Changes to a nanobody against a type IV pilus biogenesis protein

The starting design is a 125-residue nanobody that the prediction cannot place reliably on its target, a type IV pilus biogenesis protein from Rhodobacterales, or possibly one domain of it.

Target: MATPEATPDNVAALATQQIPPQGHDPVLIGTFGPDTDARALLRLPSGRIERVASGDRLAGMQITAIAPGLLHAIRRGQSVTLTIPGE

Starting design: DVQLVESGGGLVNPGGSLRLSCAASGRSFSENSFGWFRQAPGKEREFVVAIVLENITVDAVSLEGRFTISRDNAKNTVYLQINSLRPEDTAVYYCASPSVIKGISFDHVPSYDYWGQGTLVTVSS

The predicted pose of the binder on its target:
Amino acid sequence: MATPEATPDNVAALATQQIPPQGHDPVLIGTFGPDTDARALLRLPSGRIERVASGDRLAGMQITAIAPGLLHAIRRGQSVTLTIPGE
Amino acid sequence: DVQLVESGGGLVNPGGSLRLSCAASGRSFSENSFGWFRQAPGKEREFVVAIVLENITVDAVSLEGRFTISRDNAKNTVYLQINSLRPEDTAVYYCASPSVIKGISFDHVPSYDYWGQGTLVTVSS
């Protein structure tokens, strides 16, 4: 039995690193705007950055609310909440 | 650490334009985000505009796009271009930067850890 692809040391090192591979979900970069017209910046899986407001549709989501550091949406009838990474 | 020094404030006529500068020192200037805030007499500090990462800008919707942020990485300087000045734009303008991008609301003062001393802009009435 042979596994020529990776050594145990390399696999163990990769497994202990904090690498957040989140390429398929939008990432909330930040929020801005008054309570009555809050906006957010999202990084899409494509790498493109989009500005959104409540009521917008993006990446299969209907944006329902934006608050400081927080975005709520509905995707396929399910509630989705995005927060800023590292919190 | 980032140190920020604003300049370029002064007295201007209504309808005029002014460019403020924010000289920044510290490591990795091109990777830092920067914001401009202002504080009119007797009021709280309010958000004007920010540049996020290299070149993504966000601005206060209530200011109707009259305020434009830019950066010059070769000079380690951030600029605020103010157009169509009005008397209500009279304020001390502050440059600010966060220490990390974590839990940031770009238009909230607590999101910014480093602040300059401010530069006064007076718009004649």

All structures and outcomes here are computed, not measured, and real binding may differ. Numbering runs sequentially along each chain, with no antibody scheme. Every change is to the binder, and each candidate is built on and compared with the best so far, called the working design.

V58I/S105T is likely beneficial for binding, relative to the start, and becomes the working design. The binder now settles against the target's strands. In CDR2, I58 rests on target F32, while T105 in CDR3 grazes target T31, P68 and G69. The larger isoleucine may cover the aromatic ring better, but either change could be responsible.

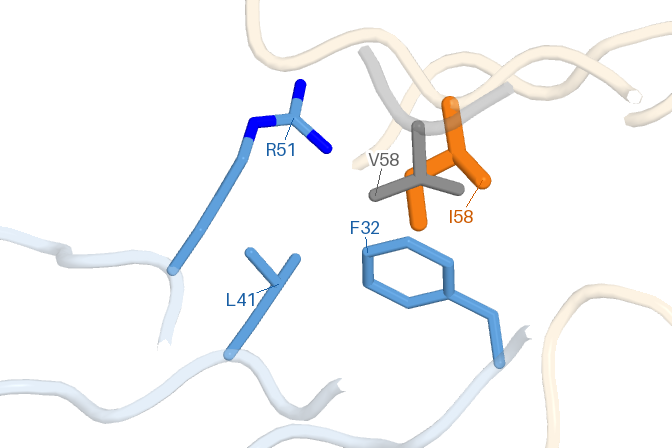
V58I beside target F32, L41 and R51, with the old side chain gray, the new one orange and target residues blue. In every panel, a dashed line is a polar contact in that particular model; the discussion ignores those that don't recur across predictions.

In the I104K variant, the binder's predicted hold on the target is weaker, so I104 stays. This CDR3 residue makes backbone hydrogen bonds with target I29 and T31, and lysine keeps only the T31 pairing. Binder F106 also comes off target F32, which suggests that the cost may lie farther along the loop.

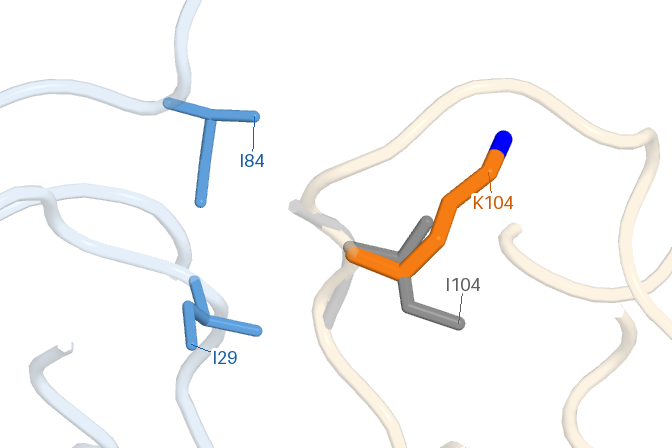
I104K with target I29 and I84.

Note on I104V: predicted binding stays about level, and the change is not adopted. Valine also keeps the backbone bond to target T31 and loses the one to I29, so that loss alone probably does not explain the lysine result.

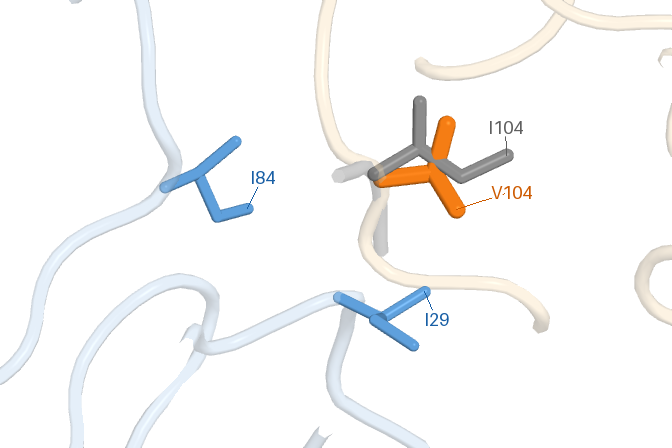
I104V with target I29 and I84.

I56V/I58F is likely very detrimental to binding and is dropped. In the working design, I56 of CDR2 lies against target L41 and I49, and I58 against target F32. The candidate has no dependable placement. Shrinking one side chain while enlarging the other may spoil the fit, even though both remain hydrophobic.

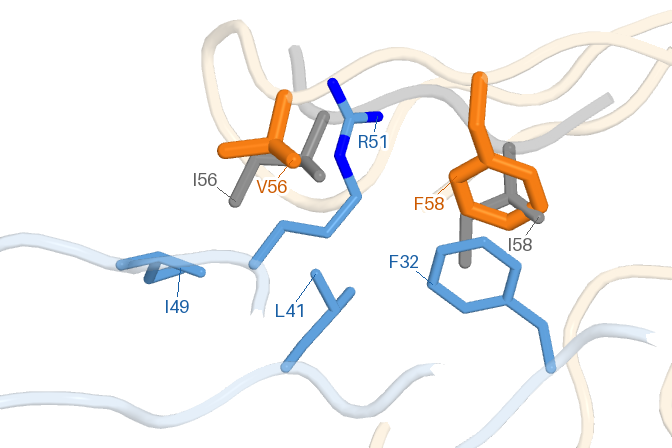
I56V/I58F among target F32, L41, I49 and R51.

With I58E/G103F/F106I, the modelled hold is far weaker, and nothing is kept. Beforehand, G103 pairs with the backbone of target I29, and F106 covers target I29, G30, F32 and L41 while its backbone pairs with T31. Afterward, the binder's position is uncertain. A charge beside target F32, new bulk at 103 and the missing ring at 106 are all plausible causes.

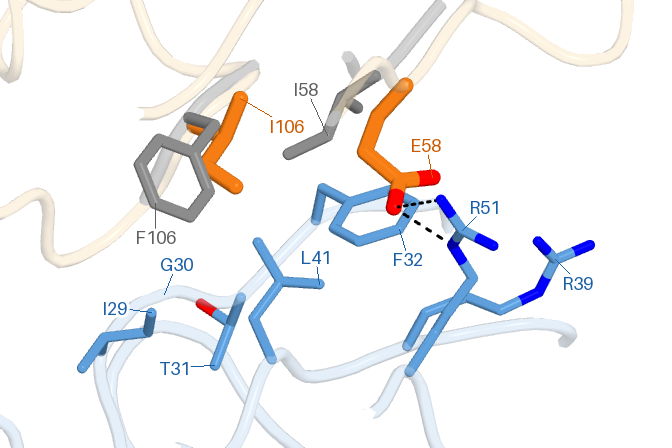
F106I and I58E with target residues including I29, F32 and L41.

Note on T105N/D107E: expected binding goes down, and the pair is set aside. T105 touches the target only lightly, but D107 leans on target F32 and hydrogen-bonds to the backbone of G33. The candidate no longer docks reliably. Glutamate may be too long to preserve that bond, though the asparagine could also matter.

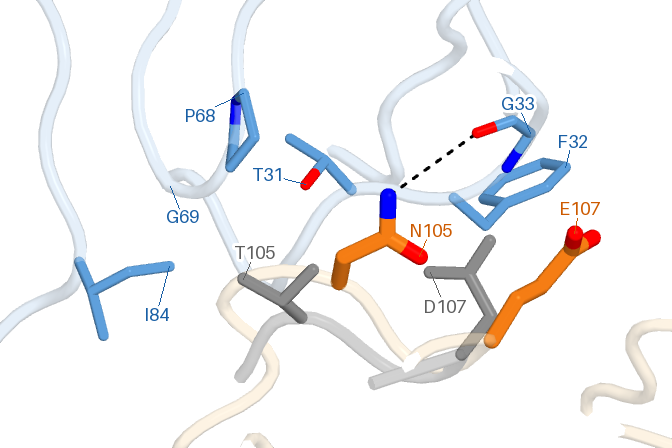
D107E and T105N near target T31, F32, G33 and P68.

S28T/L53V/I104R likely helps binding, and all three changes carry forward. Where L53 only brushes target R43 and I49, V53 sits against target I29. Its neighbor E54 gains a salt bridge to target R43 and contact with I49. R104 retains the backbone pairing with target T31, while the bonds from 103 and 104 to target I29 disappear and V52 eases off target L41. Position 28, in CDR1, has no lasting contact either way. The new CDR2 contacts may outweigh the losses, but no single change can be credited.

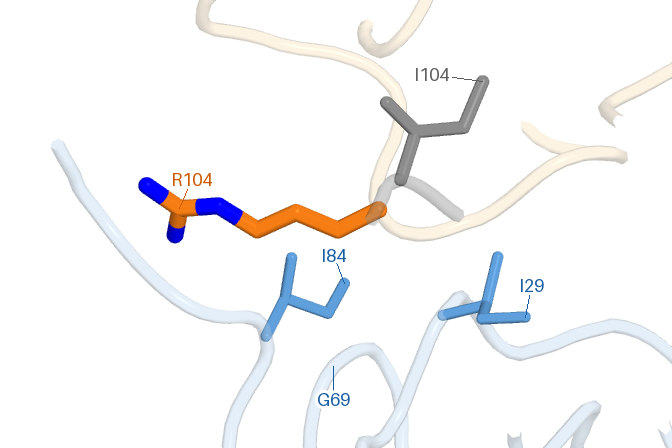
I104R with target I29, G69 and I84.

In the V53L/E54Q variant, the computed hold is weaker, so V53 and E54 remain. The binder shifts, and L53 gives up target I29 to skim R43 and I49. Neutral Q54 loses both the salt bridge to target R43 and the contact with I49. Binder V52 returns to target L41, apparently without making up the difference.

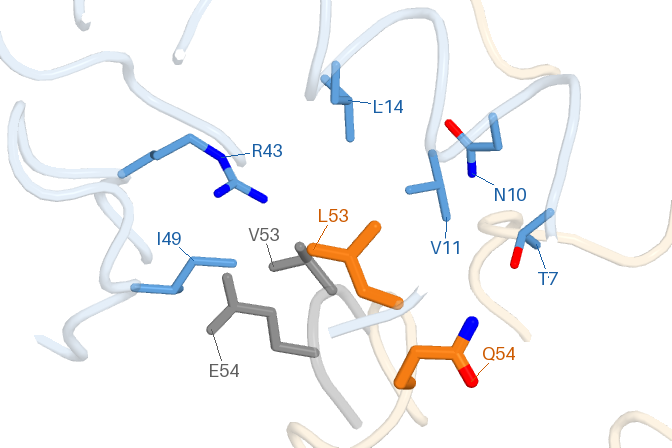
V53L/E54Q with target residues including R43 and I49, the earlier binder overlaid on the new pose.

Note on V52G/F106Y: predicted binding falls sharply, and the candidate is discarded. V52 has only slight contact with target L41, whereas F106 lies across target I29, G30, F32 and L41. No trustworthy complex emerges with the changes. A tyrosine hydroxyl may be unwelcome on that nonpolar patch, and glycine may loosen CDR2.

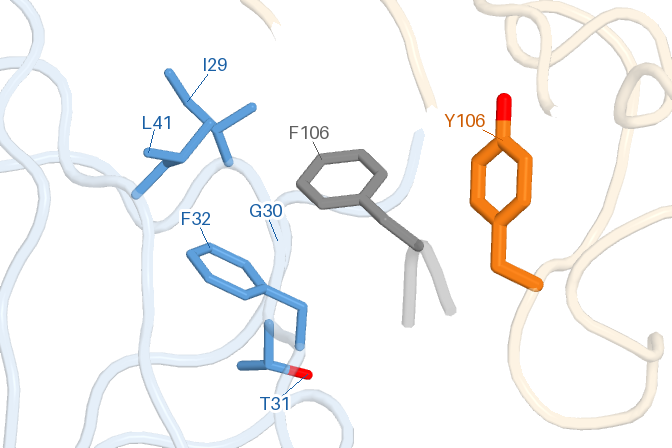
F106Y overlaid on the earlier design's pose, with target I29, G30, T31, F32 and L41.

G103M is likely beneficial and joins the working design. The glycine has no steady contact at this stage, while methionine just reaches target I29, G30 and I84. A little extra hydrophobic cover may help, although such faint contacts are an incomplete explanation.

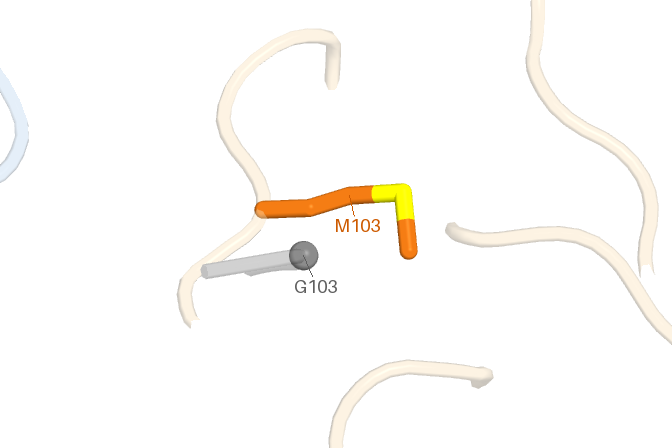
G103M, with no target residue near enough to draw.

With T105V/F106A, the binder's expected grip is much weaker, and neither change is kept. In the working design, T105 rests on target P68 and F106 on the patch around target F32 and L41. The candidate cannot be placed with confidence. Removing the ring is the obvious suspect, but position 105 loses its hydroxyl at the same time.

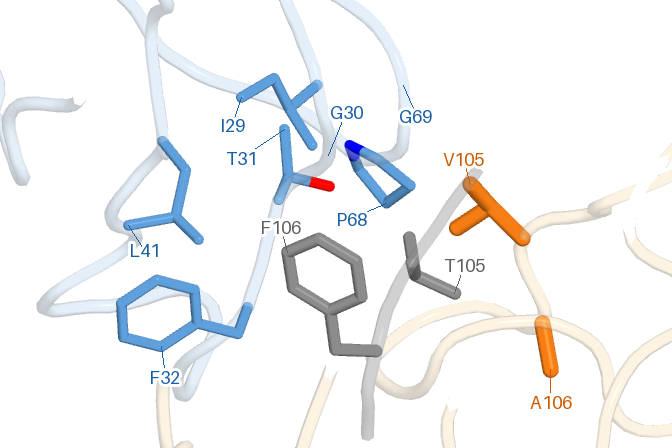
F106A and T105V overlaid on the earlier design's pose, near target I29, F32, L41 and P68.

Note on N55D/H108K: modelled binding goes up, and this becomes the working design. Position 55 makes no stable contact with either side chain, and 108 trades a glancing contact with target P68 for one with G33. These contacts do not explain the gain.

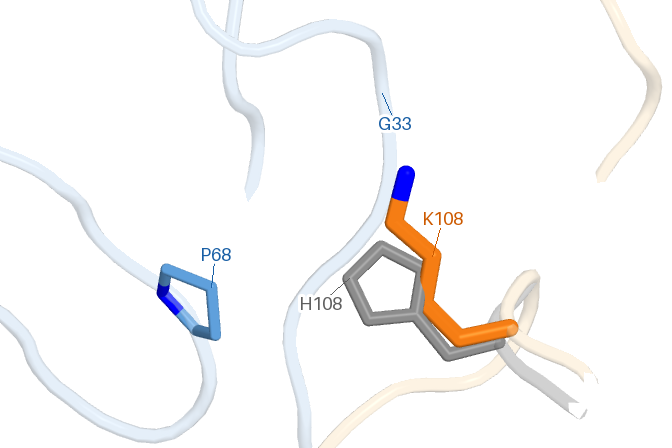
H108K with target G33 and P68.

M103G/R104F/T105S is likely detrimental and is not retained. In the working design, R104 hydrogen-bonds to target T31 through its own backbone, bonds to the backbone of target P68, and lies along G69 and I84. Phenylalanine, whose side chain cannot donate a hydrogen bond, keeps T31 and I84 but loses P68 and G69. Glycine removes the light contacts of M103, and serine at 105 only grazes target P68. Each loss may contribute.

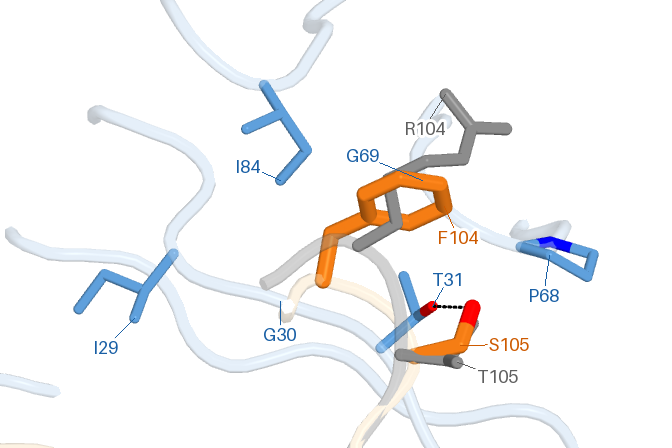
R104F and T105S near target T31, P68, G69 and I84.

In the I56V/R104Y variant, the predicted hold is far weaker, and the working design stands. V56 still meets target L41 and I49, but Y104 keeps only the backbone pairing with target T31, losing P68, G69 and I84. That points toward position 104, although I56V also appears in an earlier large drop and cannot be cleared.

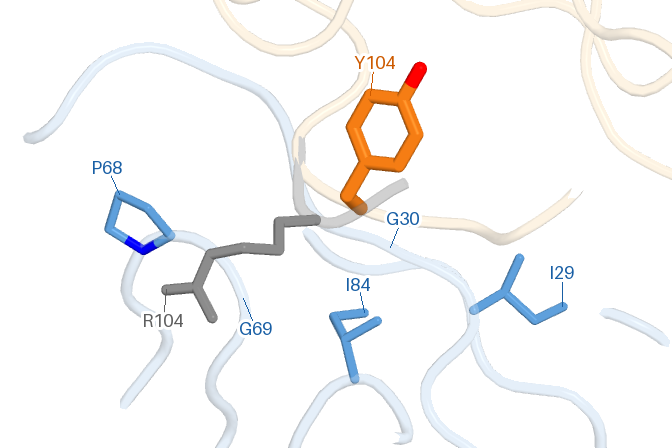
R104Y with target I29, G30, P68, G69 and I84.

Note on T57K/I58L: computed binding drops steeply, so T57 and I58 stay. The backbone at 57 still bonds to target R51, and L58 keeps target F32 while adding L41. Farther away, binder R104 loses one of its bonds to target T31 and its bond to P68. Lysine near the positive R51, or a differently branched side chain at 58, may unsettle the interface, but the local contacts do not account for so large a drop.

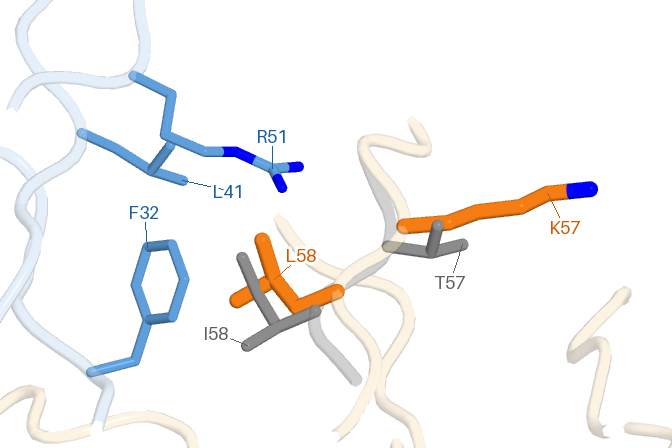
I58L and T57K with target F32, L41 and R51.

S99K/I101L is likely about neutral for binding and is not carried forward. Neither CDR3 position engages the target steadily before or after, which may be why the changes are tolerated.

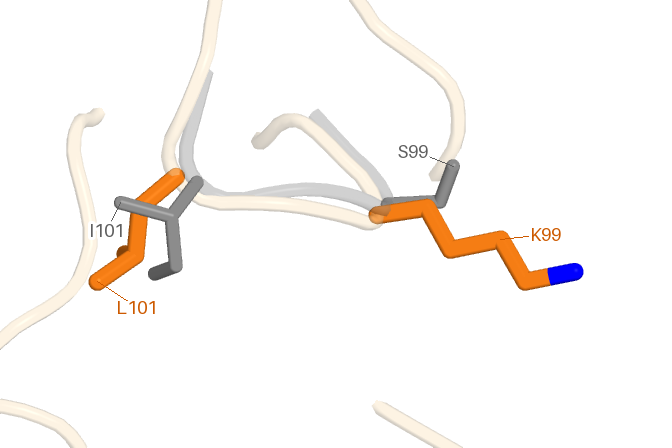
S99K/I101L, with no target residue near enough to draw.

With R104K/F106L, the modelled hold is much weaker, and both changes are dropped. K104 gains a salt bridge to target E87 and keeps T31 and G69, but loses P68 and I84. L106 retains the phenylalanine's contacts except for target I29. Similar charge and hydrophobicity seem insufficient here, perhaps because shape matters at one or both positions.

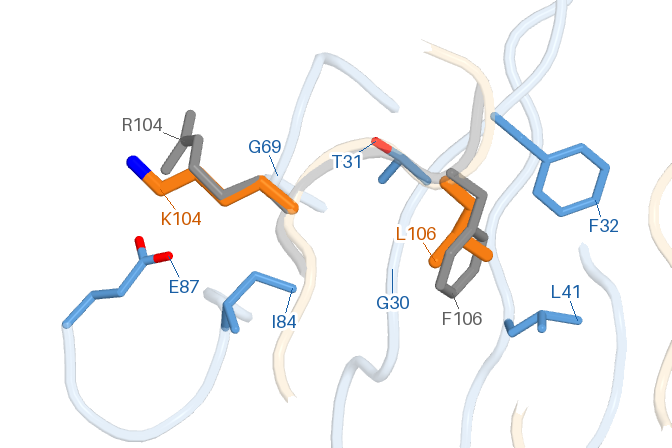
R104K/F106L near target T31, F32, L41, I84 and E87.

Note on K108R: expected binding goes down, so K108 stays. Lysine merely brushes target G33, while arginine bonds to that residue's backbone and forms a salt bridge with target D35. Meanwhile, binder R104 leaves target P68 and G69 and meets E87. The local gains appear not to repay the disturbance at 104.

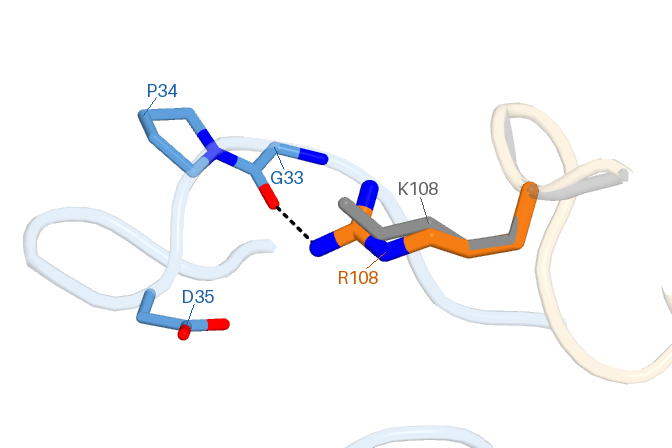
K108R with target G33, P34 and D35, the earlier binder overlaid on the new pose.

The best design overall carries S28T/L53V/N55D/V58I/G103M/I104R/S105T/H108K. It is predicted to bind far better than the start, with a confidently modelled interface.

Final design: DVQLVESGGGLVNPGGSLRLSCAASGRTFSENSFGWFRQAPGKEREFVVAIVVEDITIDAVSLEGRFTISRDNAKNTVYLQINSLRPEDTAVYYCASPSVIKMRTFDKVPSYDYWGQGTLVTVSS

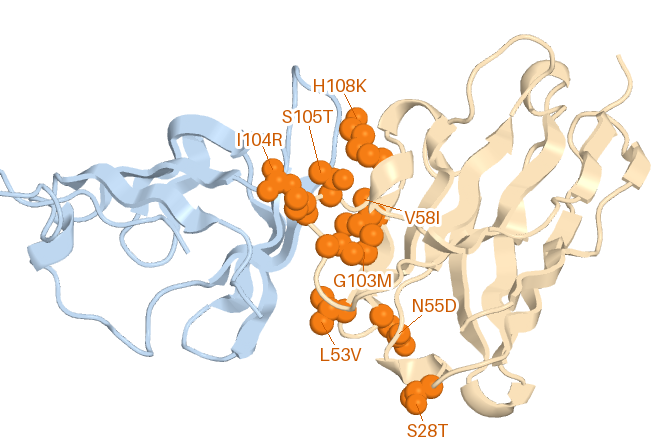
The final complex, with the target pale blue, the binder pale orange and side chains that differ from the start as orange spheres.

Against this target, the predictions favor a CDR3 whose backbone pairs with target T31 at binder positions 104 and 106. They favor phenylalanine at 106, spread over target I29, G30, F32 and L41, and arginine at 104, reaching target P68, G69 and I84. Around these, a small threonine at 105 rests on target P68, aspartate at 107 meets target F32 and G33, and methionine is preferred to glycine at 103.

In CDR2, the favored side chains are branched and hydrophobic: V53 on target I29 and I49, I56 on target L41 and I49, and I58 on target F32. An acidic E54 pairs with target R43, and the backbone of T57 bonds to target R51.

The predictions discourage replacing F106, since every candidate that does so fares far worse, though always alongside other changes. They also discourage disturbing the contact between binder R104 and target P68, even in exchange for a salt bridge to target D35 or E87, and assuming that a similar side chain is a safe substitute at 56 or 58.